Engineer: Which surface does this 82-residue minibinder cover on its target, an SRPBCC family protein from Kutzneria?

The target is: MPATDLIHTYVVPARPEKVYAHITDPASYVGLSPLVVDVYDIDDTGYTAVERFRLGPFKHDNHIRVTLTAGDNVVASDVRSPGGVRLAHRFELSGHADGCEVVERMHLTAPFGLVRFAASQALGVMRARRAILTSRLED

The starting binder is: NKYSDEQKEKLAYEDLKKEYEQKGFSEEEIKEDIKAPEEVETDEDGDTVYIYKVKNPERLGTDPEVQIVIDKDDDRLNKLDV

Here is the predicted structure of the unmutated complex.
Amino acid sequence: MPATDLIHTYVVPARPEKVYAHITDPASYVGLSPLVVDVYDIDDTGYTAVERFRLGPFKHDNHIRVTLTAGDNVVASDVRSPGGVRLAHRFELSGHADGCEVVERMHLTAPFGLVRFAASQALGVMRARRAILTSRLED
Amino acid sequence: NKYSDEQKEKLAYEDLKKEYEQKGFSEEEIKEDIKAPEEVETDEDGDTVYIYKVKNPERLGTDPEVQIVIDKDDDRLNKLDV
Repeated sequence: MPATDLIHTYVVPARPEKVYAHITDPASYVGLSPLVVDVYDIDDTGYTAVERFRLGPFKHDNHIRVTLTAGDNVVASDVRSPGGVRLAHRFELSGHADGCEVVERMHLTAPFGLVRFAASQALGVMRARRAILTSRLED
Repeated sequence: NKYSDEQKEKLAYEDLKKEYEQKGFSEEEIKEDIKAPEEVETDEDGDTVYIYKVKNPERLGTDPEVQIVIDKDDDRLNKLDV
């Protein structure tokens, strides 16, 4: 099955511990992934996200189970989306003179012909993340 | 486009190279795996994605195709020496 990996590296002006605490809290993902409008069914394996898509006057909500795993400065998510798209994402955190260095890695698999489209959609999410975390967490 | 293509490509290479360095690979191993980007895409919002085909993807734990995202507003772009 076709696959690709996306990597986005940036700095958030907050200590790594603060960033870690935020991204390990499932409730924090509302608006952190810009399409996510709600989170529910939170347990020790993860949460269910409601992603809202808009097509002109129509809107559509996807309910997607996210497996969330937290380790030493690593927070990982695993998602299976409609259309055979699978997304494995992680934040890798480390110290930085200006706060916290964040490396986001996203591994996408999709049926042939769809991986580039899925990657294009994921790019928007990863790009927005730096500004959102900065706004929420800067001292 | 607010920054030169040369500055963005250099940043993308350095970000990918850093992944190897964090895993302890040598300059020789990095040069073996990373060649010129196979493709470069700029989306509607002006962000650039550099698409690499790495020779030994197991070194990073990736598939051969690796995409490095460069935000059009990345503050590092003002500081690169080209």

Analyst: It covers the edge of a sheet, around target residues Thr4 to Thr9, and the neighbouring helical surface bearing Arg116, Leu123, Arg127 and Arg130. The binder's third strand pairs with that edge. All structures and binding effects here are computed, not measured.

Engineer: The starting binder is our first parent. Its Ile68, on the third strand, rests against target Ile7. Tell me whether leucine in place of Ile68 affects binding.

Analyst: It seems to: predicted binding weakens sharply. No reliable bound arrangement emerges. Isoleucine's beta branching may help maintain the strand.

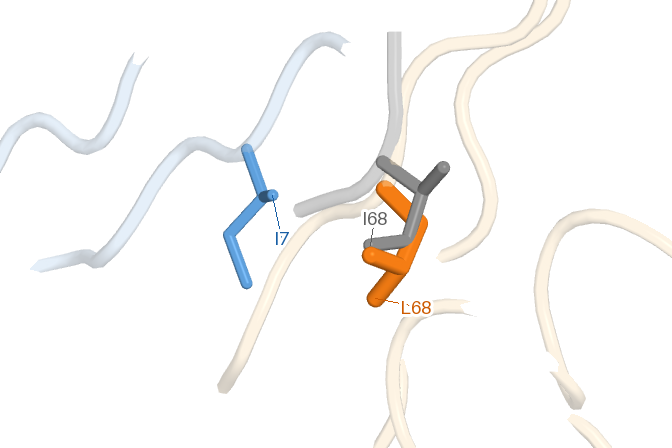
Leucine in place of Ile68 by target Ile7, with the old side chain gray, the new one orange and target residues blue. Only one of the repeated predictions is pictured each time, with dashes for its possible hydrogen bonds; the text goes by what most predictions agree on, which may be fewer bonds.

Engineer: Binder Val69 pairs with target Ile7's backbone and touches His8 and Leu123. For leucine in place of Val69, which way does binding move?

Analyst: Upward: modelled binding improves greatly, and this mutant becomes the parent. Leucine keeps the pairing and target His8, and trades Leu123 for Met126 and Arg127. Its extra reach probably fits the space beside the helix better.

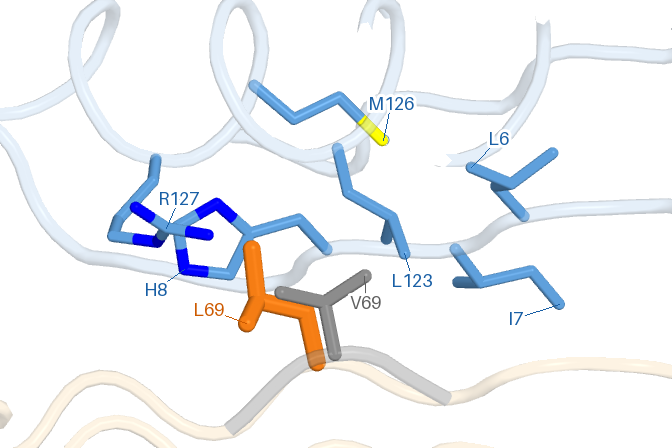
Leucine in place of Val69, among target Ile7, His8, Leu123, Met126 and Arg127.

Engineer: Binder Gln67 pairs with target Asp5 and Ile7, touches Leu6 and hydrogen-bonds to Thr4. Is methionine in place of Gln67 beneficial, detrimental or neutral?

Analyst: Detrimental, by prediction. Methionine keeps the pairing and reaches target Ala119, but that apparently cannot repay the lost Thr4 bond.

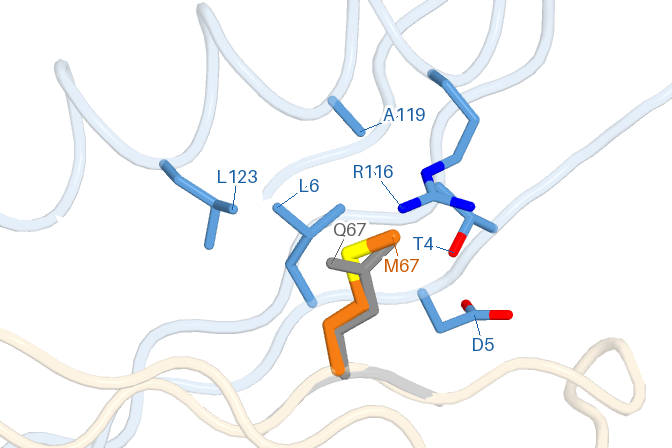
Methionine in place of Gln67, near target Thr4, Leu6 and Ala119.

Engineer: Does serine in place of Gln67, the same partner of target Thr4, reduce affinity?

Analyst: Yes, predicted affinity falls steeply. The pairing and target Leu6 contact survive, but serine seems too short to reach Thr4 and adds no packing.

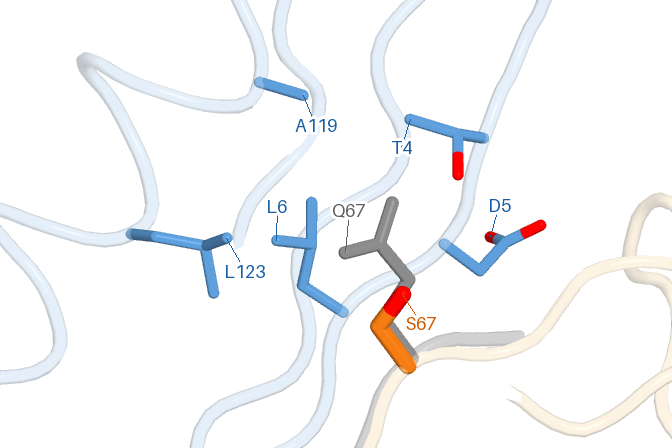
Serine in place of Gln67, near target Thr4, Asp5 and Leu6.

Engineer: On the same strand, binder Glu65 hydrogen-bonds to target Thr4 and pairs with Asp5. Predict how serine in place of Glu65 shifts affinity.

Analyst: Downward; affinity is expected to drop. Serine keeps both interactions, so local contacts don't explain it. Farther away, binder Asp43 loses its salt bridge to target Arg127, which may contribute.

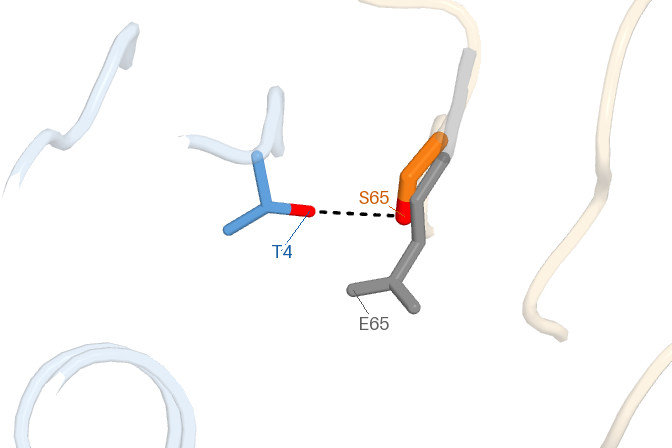
Serine in place of Glu65, beside target Thr4.

Engineer: Asp71, in a binder loop, lies against target Arg130 in a salt bridge. Tell me whether tyrosine in place of Asp71 affects binding.

Analyst: It appears to: computed binding is far weaker, with no dependable placement of the binder. A bulky, neutral ring is probably a poor substitute for an acid beside that arginine.

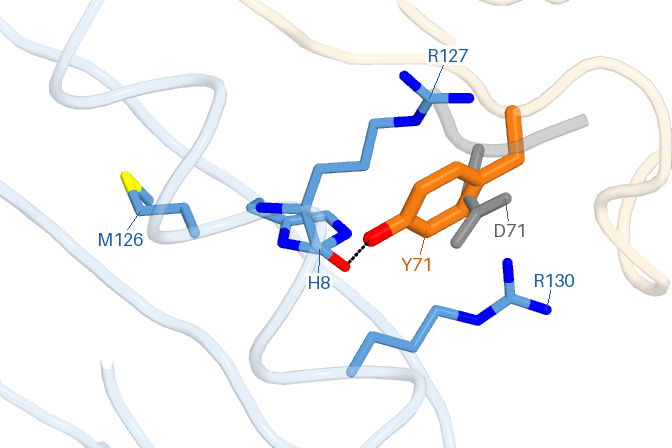
Tyrosine in place of Asp71, near target His8, Arg127 and Arg130.

Engineer: Back to binder Gln67 and its bond to target Thr4. With tyrosine in its place, which way does binding go?

Analyst: Downward: predicted binding deteriorates. Tyrosine touches target Ala119 and hydrogen-bonds to Arg116, but salt bridges to target Glu101 and Arg127 disappear elsewhere. Like methionine and serine, it loses the Thr4 bond, suggesting that bond matters.

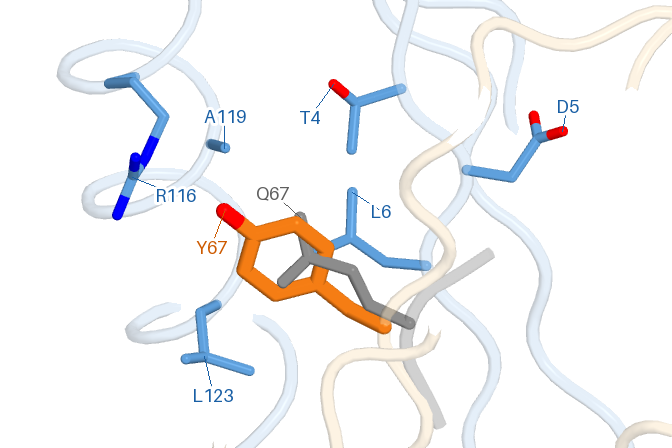
Tyrosine in place of Gln67, near target Thr4, Arg116 and Ala119.

Engineer: Choose a label for proline in place of Glu65, the binder's partner for target Thr4 and Asp5: beneficial, detrimental or neutral.

Analyst: Detrimental in the model. Backbone bonds persist, while the side-chain bond to target Thr4 goes. Serine keeps that bond and also suffers, so glutamate's charge or length may be what counts.

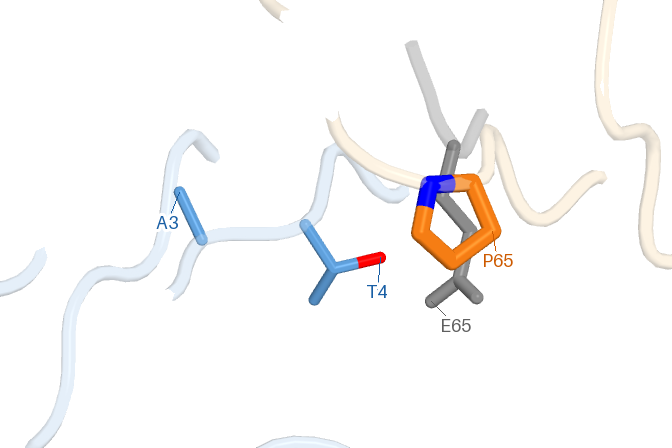
Proline in place of Glu65, beside target Ala3 and Thr4.

Engineer: Binder loop residue Thr62 leans on target Asp5. Does isoleucine in place of Thr62 reduce affinity?

Analyst: Yes, predicted affinity decreases greatly. Isoleucine only grazes target Asp5, the binder shifts, and binder Asp47 parts from target Arg127. A nonpolar group probably suits this acidic neighbour less than a hydroxyl does.

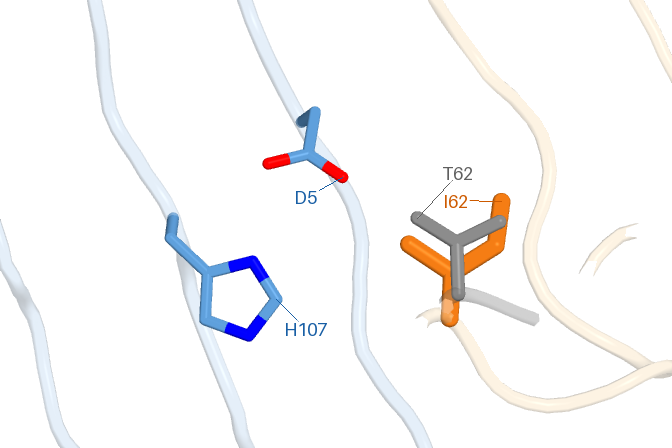
Isoleucine in place of Thr62, near target Asp5 and His107, with the old binder overlaid on the new pose.

Engineer: Lys18, on the binder's first helix, forms a salt bridge with target Glu101. Predict how aspartate in place of Lys18 shifts affinity.

Analyst: Downward; a large drop is expected. Aspartate finds no lasting partner. Reversing the charge removes the bridge and may repel the glutamate.

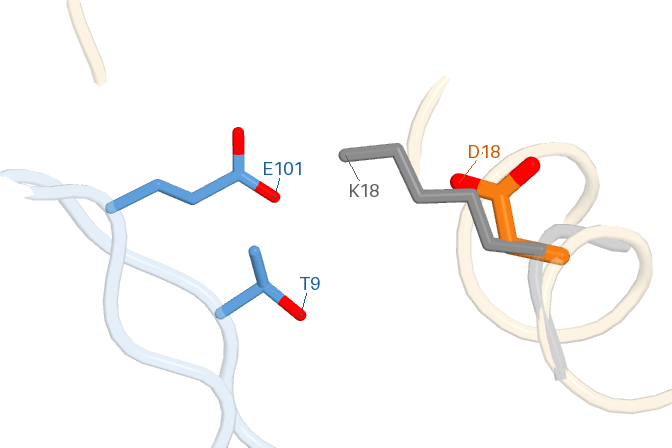
Aspartate in place of Lys18, near target Thr9 and Glu101.

Engineer: On that helix, binder Asp15 touches target Thr9. Tell me whether phenylalanine in place of Asp15 affects binding.

Analyst: It seems to: modelled binding weakens. The ring still touches only target Thr9. Contacts elsewhere rearrange, including loss of binder Asp47's bridge to target Arg127, but the cause is unclear.

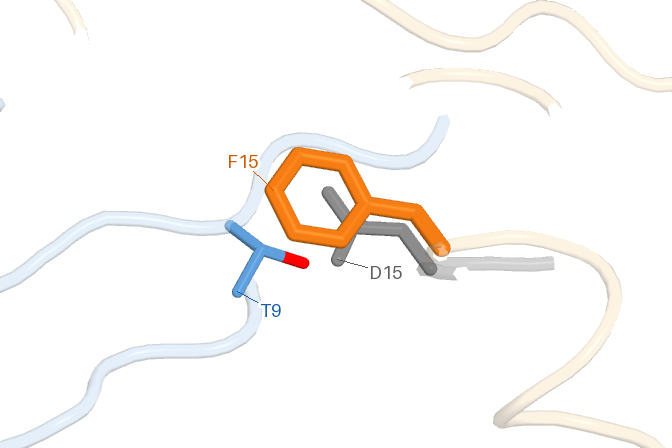
Phenylalanine in place of Asp15, beside target Thr9.

Engineer: Asp47, on the binder's second strand, lies against target Arg127 and pairs with its charge. For tryptophan in place of Asp47, indicate the direction of any change.

Analyst: Downward: computed binding deteriorates. Tryptophan contacts target His8 and Arg127, but its bulk apparently cannot replace the salt bridge.

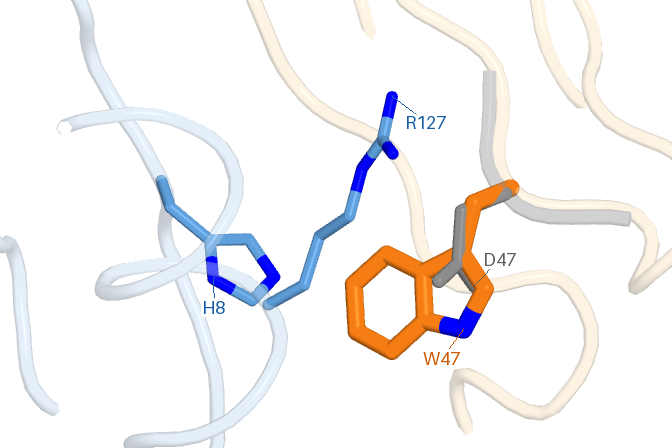
Tryptophan in place of Asp47, near target His8 and Arg127.

Engineer: Binder loop residue Asp63 touches target Ala3 and Thr4, and its backbone hydrogen-bonds to Asp5. Is serine in place of Asp63 beneficial, detrimental or neutral?

Analyst: Beneficial, by prediction, so this mutant becomes the parent. Serine keeps the backbone bond and adds a side-chain hydrogen bond to target Asp5. Removing an acid near that aspartate probably helps too.

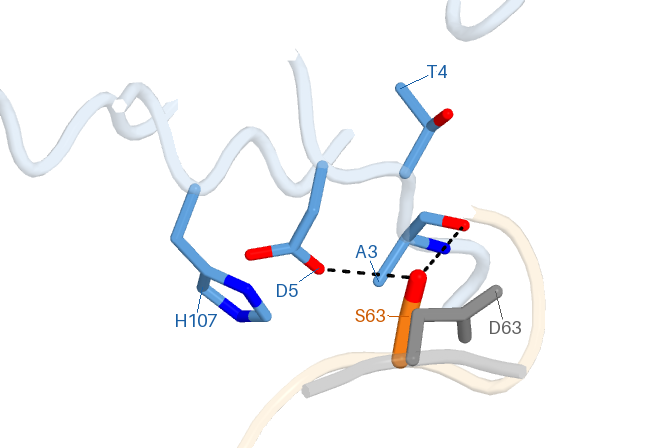
Serine in place of Asp63, near target Ala3, Thr4 and Asp5.

Engineer: Binder Val66, on the pairing strand, sits against target Ile7. Does glutamate in place of Val66 reduce affinity?

Analyst: Yes, modelled affinity decreases. Glutamate leaves target Ile7 for Asp5, and binder Ser63 loses its backbone bond there. Lost hydrophobic contact and charge repulsion are plausible causes.

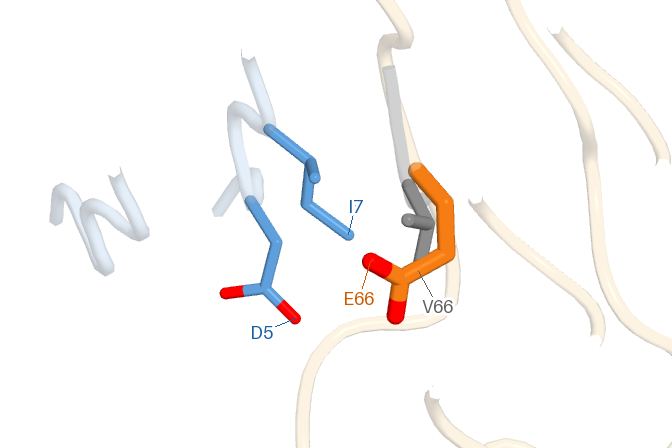
Glutamate in place of Val66, near target Asp5 and Ile7.

Engineer: Arg76, on the binder's third helix, touches target Thr9 and hydrogen-bonds to its backbone. Predict how alanine in place of Arg76 shifts affinity.

Analyst: Downward; predicted affinity drops. Alanine seems too short to hold the target, and binder Asp73 also loses a salt bridge to target Arg130.

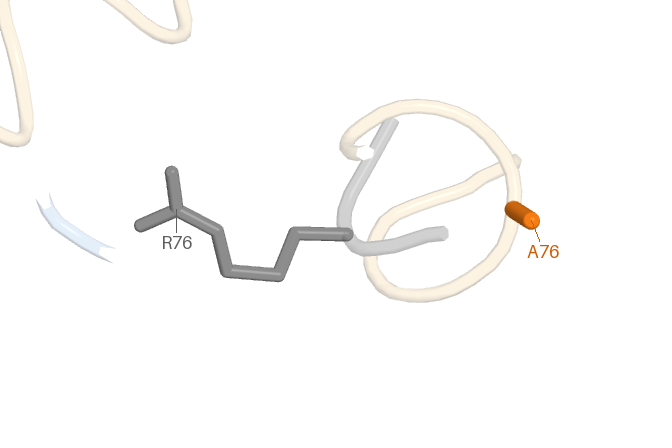
Alanine in place of Arg76, with the old binder overlaid on the new pose and no target residue near enough to draw.

Engineer: Glu39, on the binder's first strand, forms a salt bridge with target Arg116. Tell me whether aspartate in place of Glu39 affects binding.

Analyst: It doesn't appear to: predicted binding is about the same, and the parent stays. The shorter acid loses the bridge, suggesting that it contributes little.

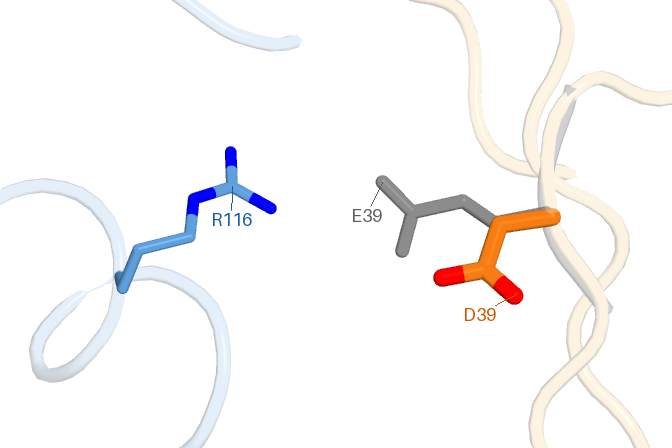
Aspartate in place of Glu39, near target Arg116.

Engineer: In this parent, binder Asp15 only brushes target Thr9. For isoleucine in place of Asp15, which way does binding move?

Analyst: Neither way appreciably in the model, so the parent stays. Isoleucine skims target Ile7 and Thr9, probably too lightly to matter.

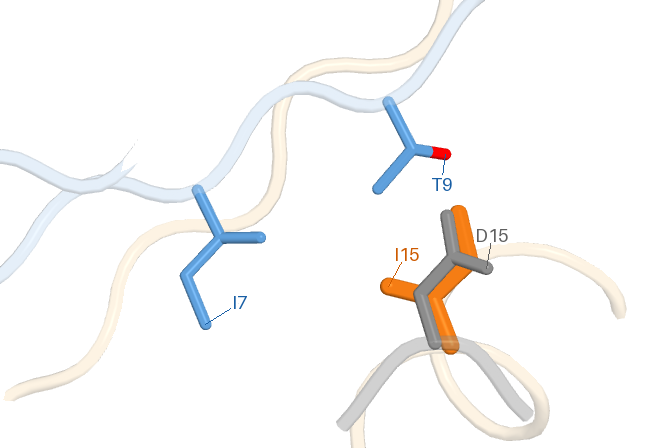
Isoleucine in place of Asp15, near target Ile7 and Thr9.

Engineer: Which design comes out best?

Analyst: The one with two replacements, leucine in place of Val69 and serine in place of Asp63. It is predicted to bind far better than the start, with a confidently modelled interface.

Its sequence is: NKYSDEQKEKLAYEDLKKEYEQKGFSEEEIKEDIKAPEEVETDEDGDTVYIYKVKNPERLGTSPEVQILIDKDDDRLNKLDV

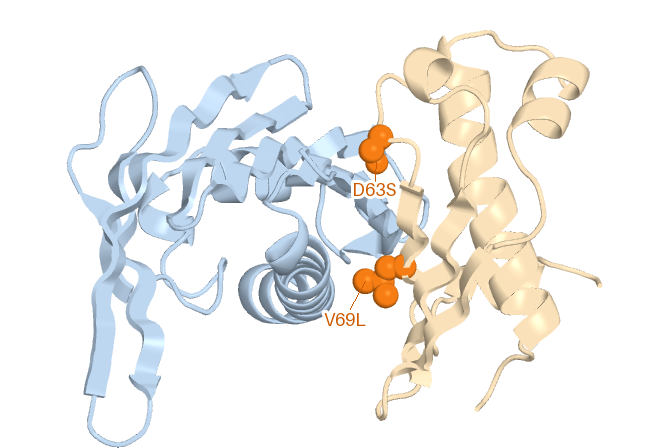
The final complex, with the target pale blue, the binder pale orange and the side chains that differ from the start as orange spheres.

Engineer: What does this target want from a binder?

Analyst: The predictions favor a strand paired with target Asp5 and Ile7. Along it, binder Val66 and Ile68 cover target Ile7, binder Glu65 and Gln67 hydrogen-bond to target Thr4, and binder Leu69 reaches toward the target's helix.

Around that strand, they favor small hydroxyl side chains at binder positions 62 and 63, beside target Asp5, and acids at binder positions 47 and 71, facing target Arg127 and Arg130. They also favor keeping binder Arg76 for target Thr9, and binder Lys18 over an acid, although its bridge to target Glu101 is not evident in the final model.

They disfavor acids close to target Asp5, aromatic rings in place of the salt-bridging aspartates, and even the modest change to leucine at binder position 68. Binder position 39 tolerates a shorter acid, while position 15 tolerates isoleucine but fares worse with phenylalanine.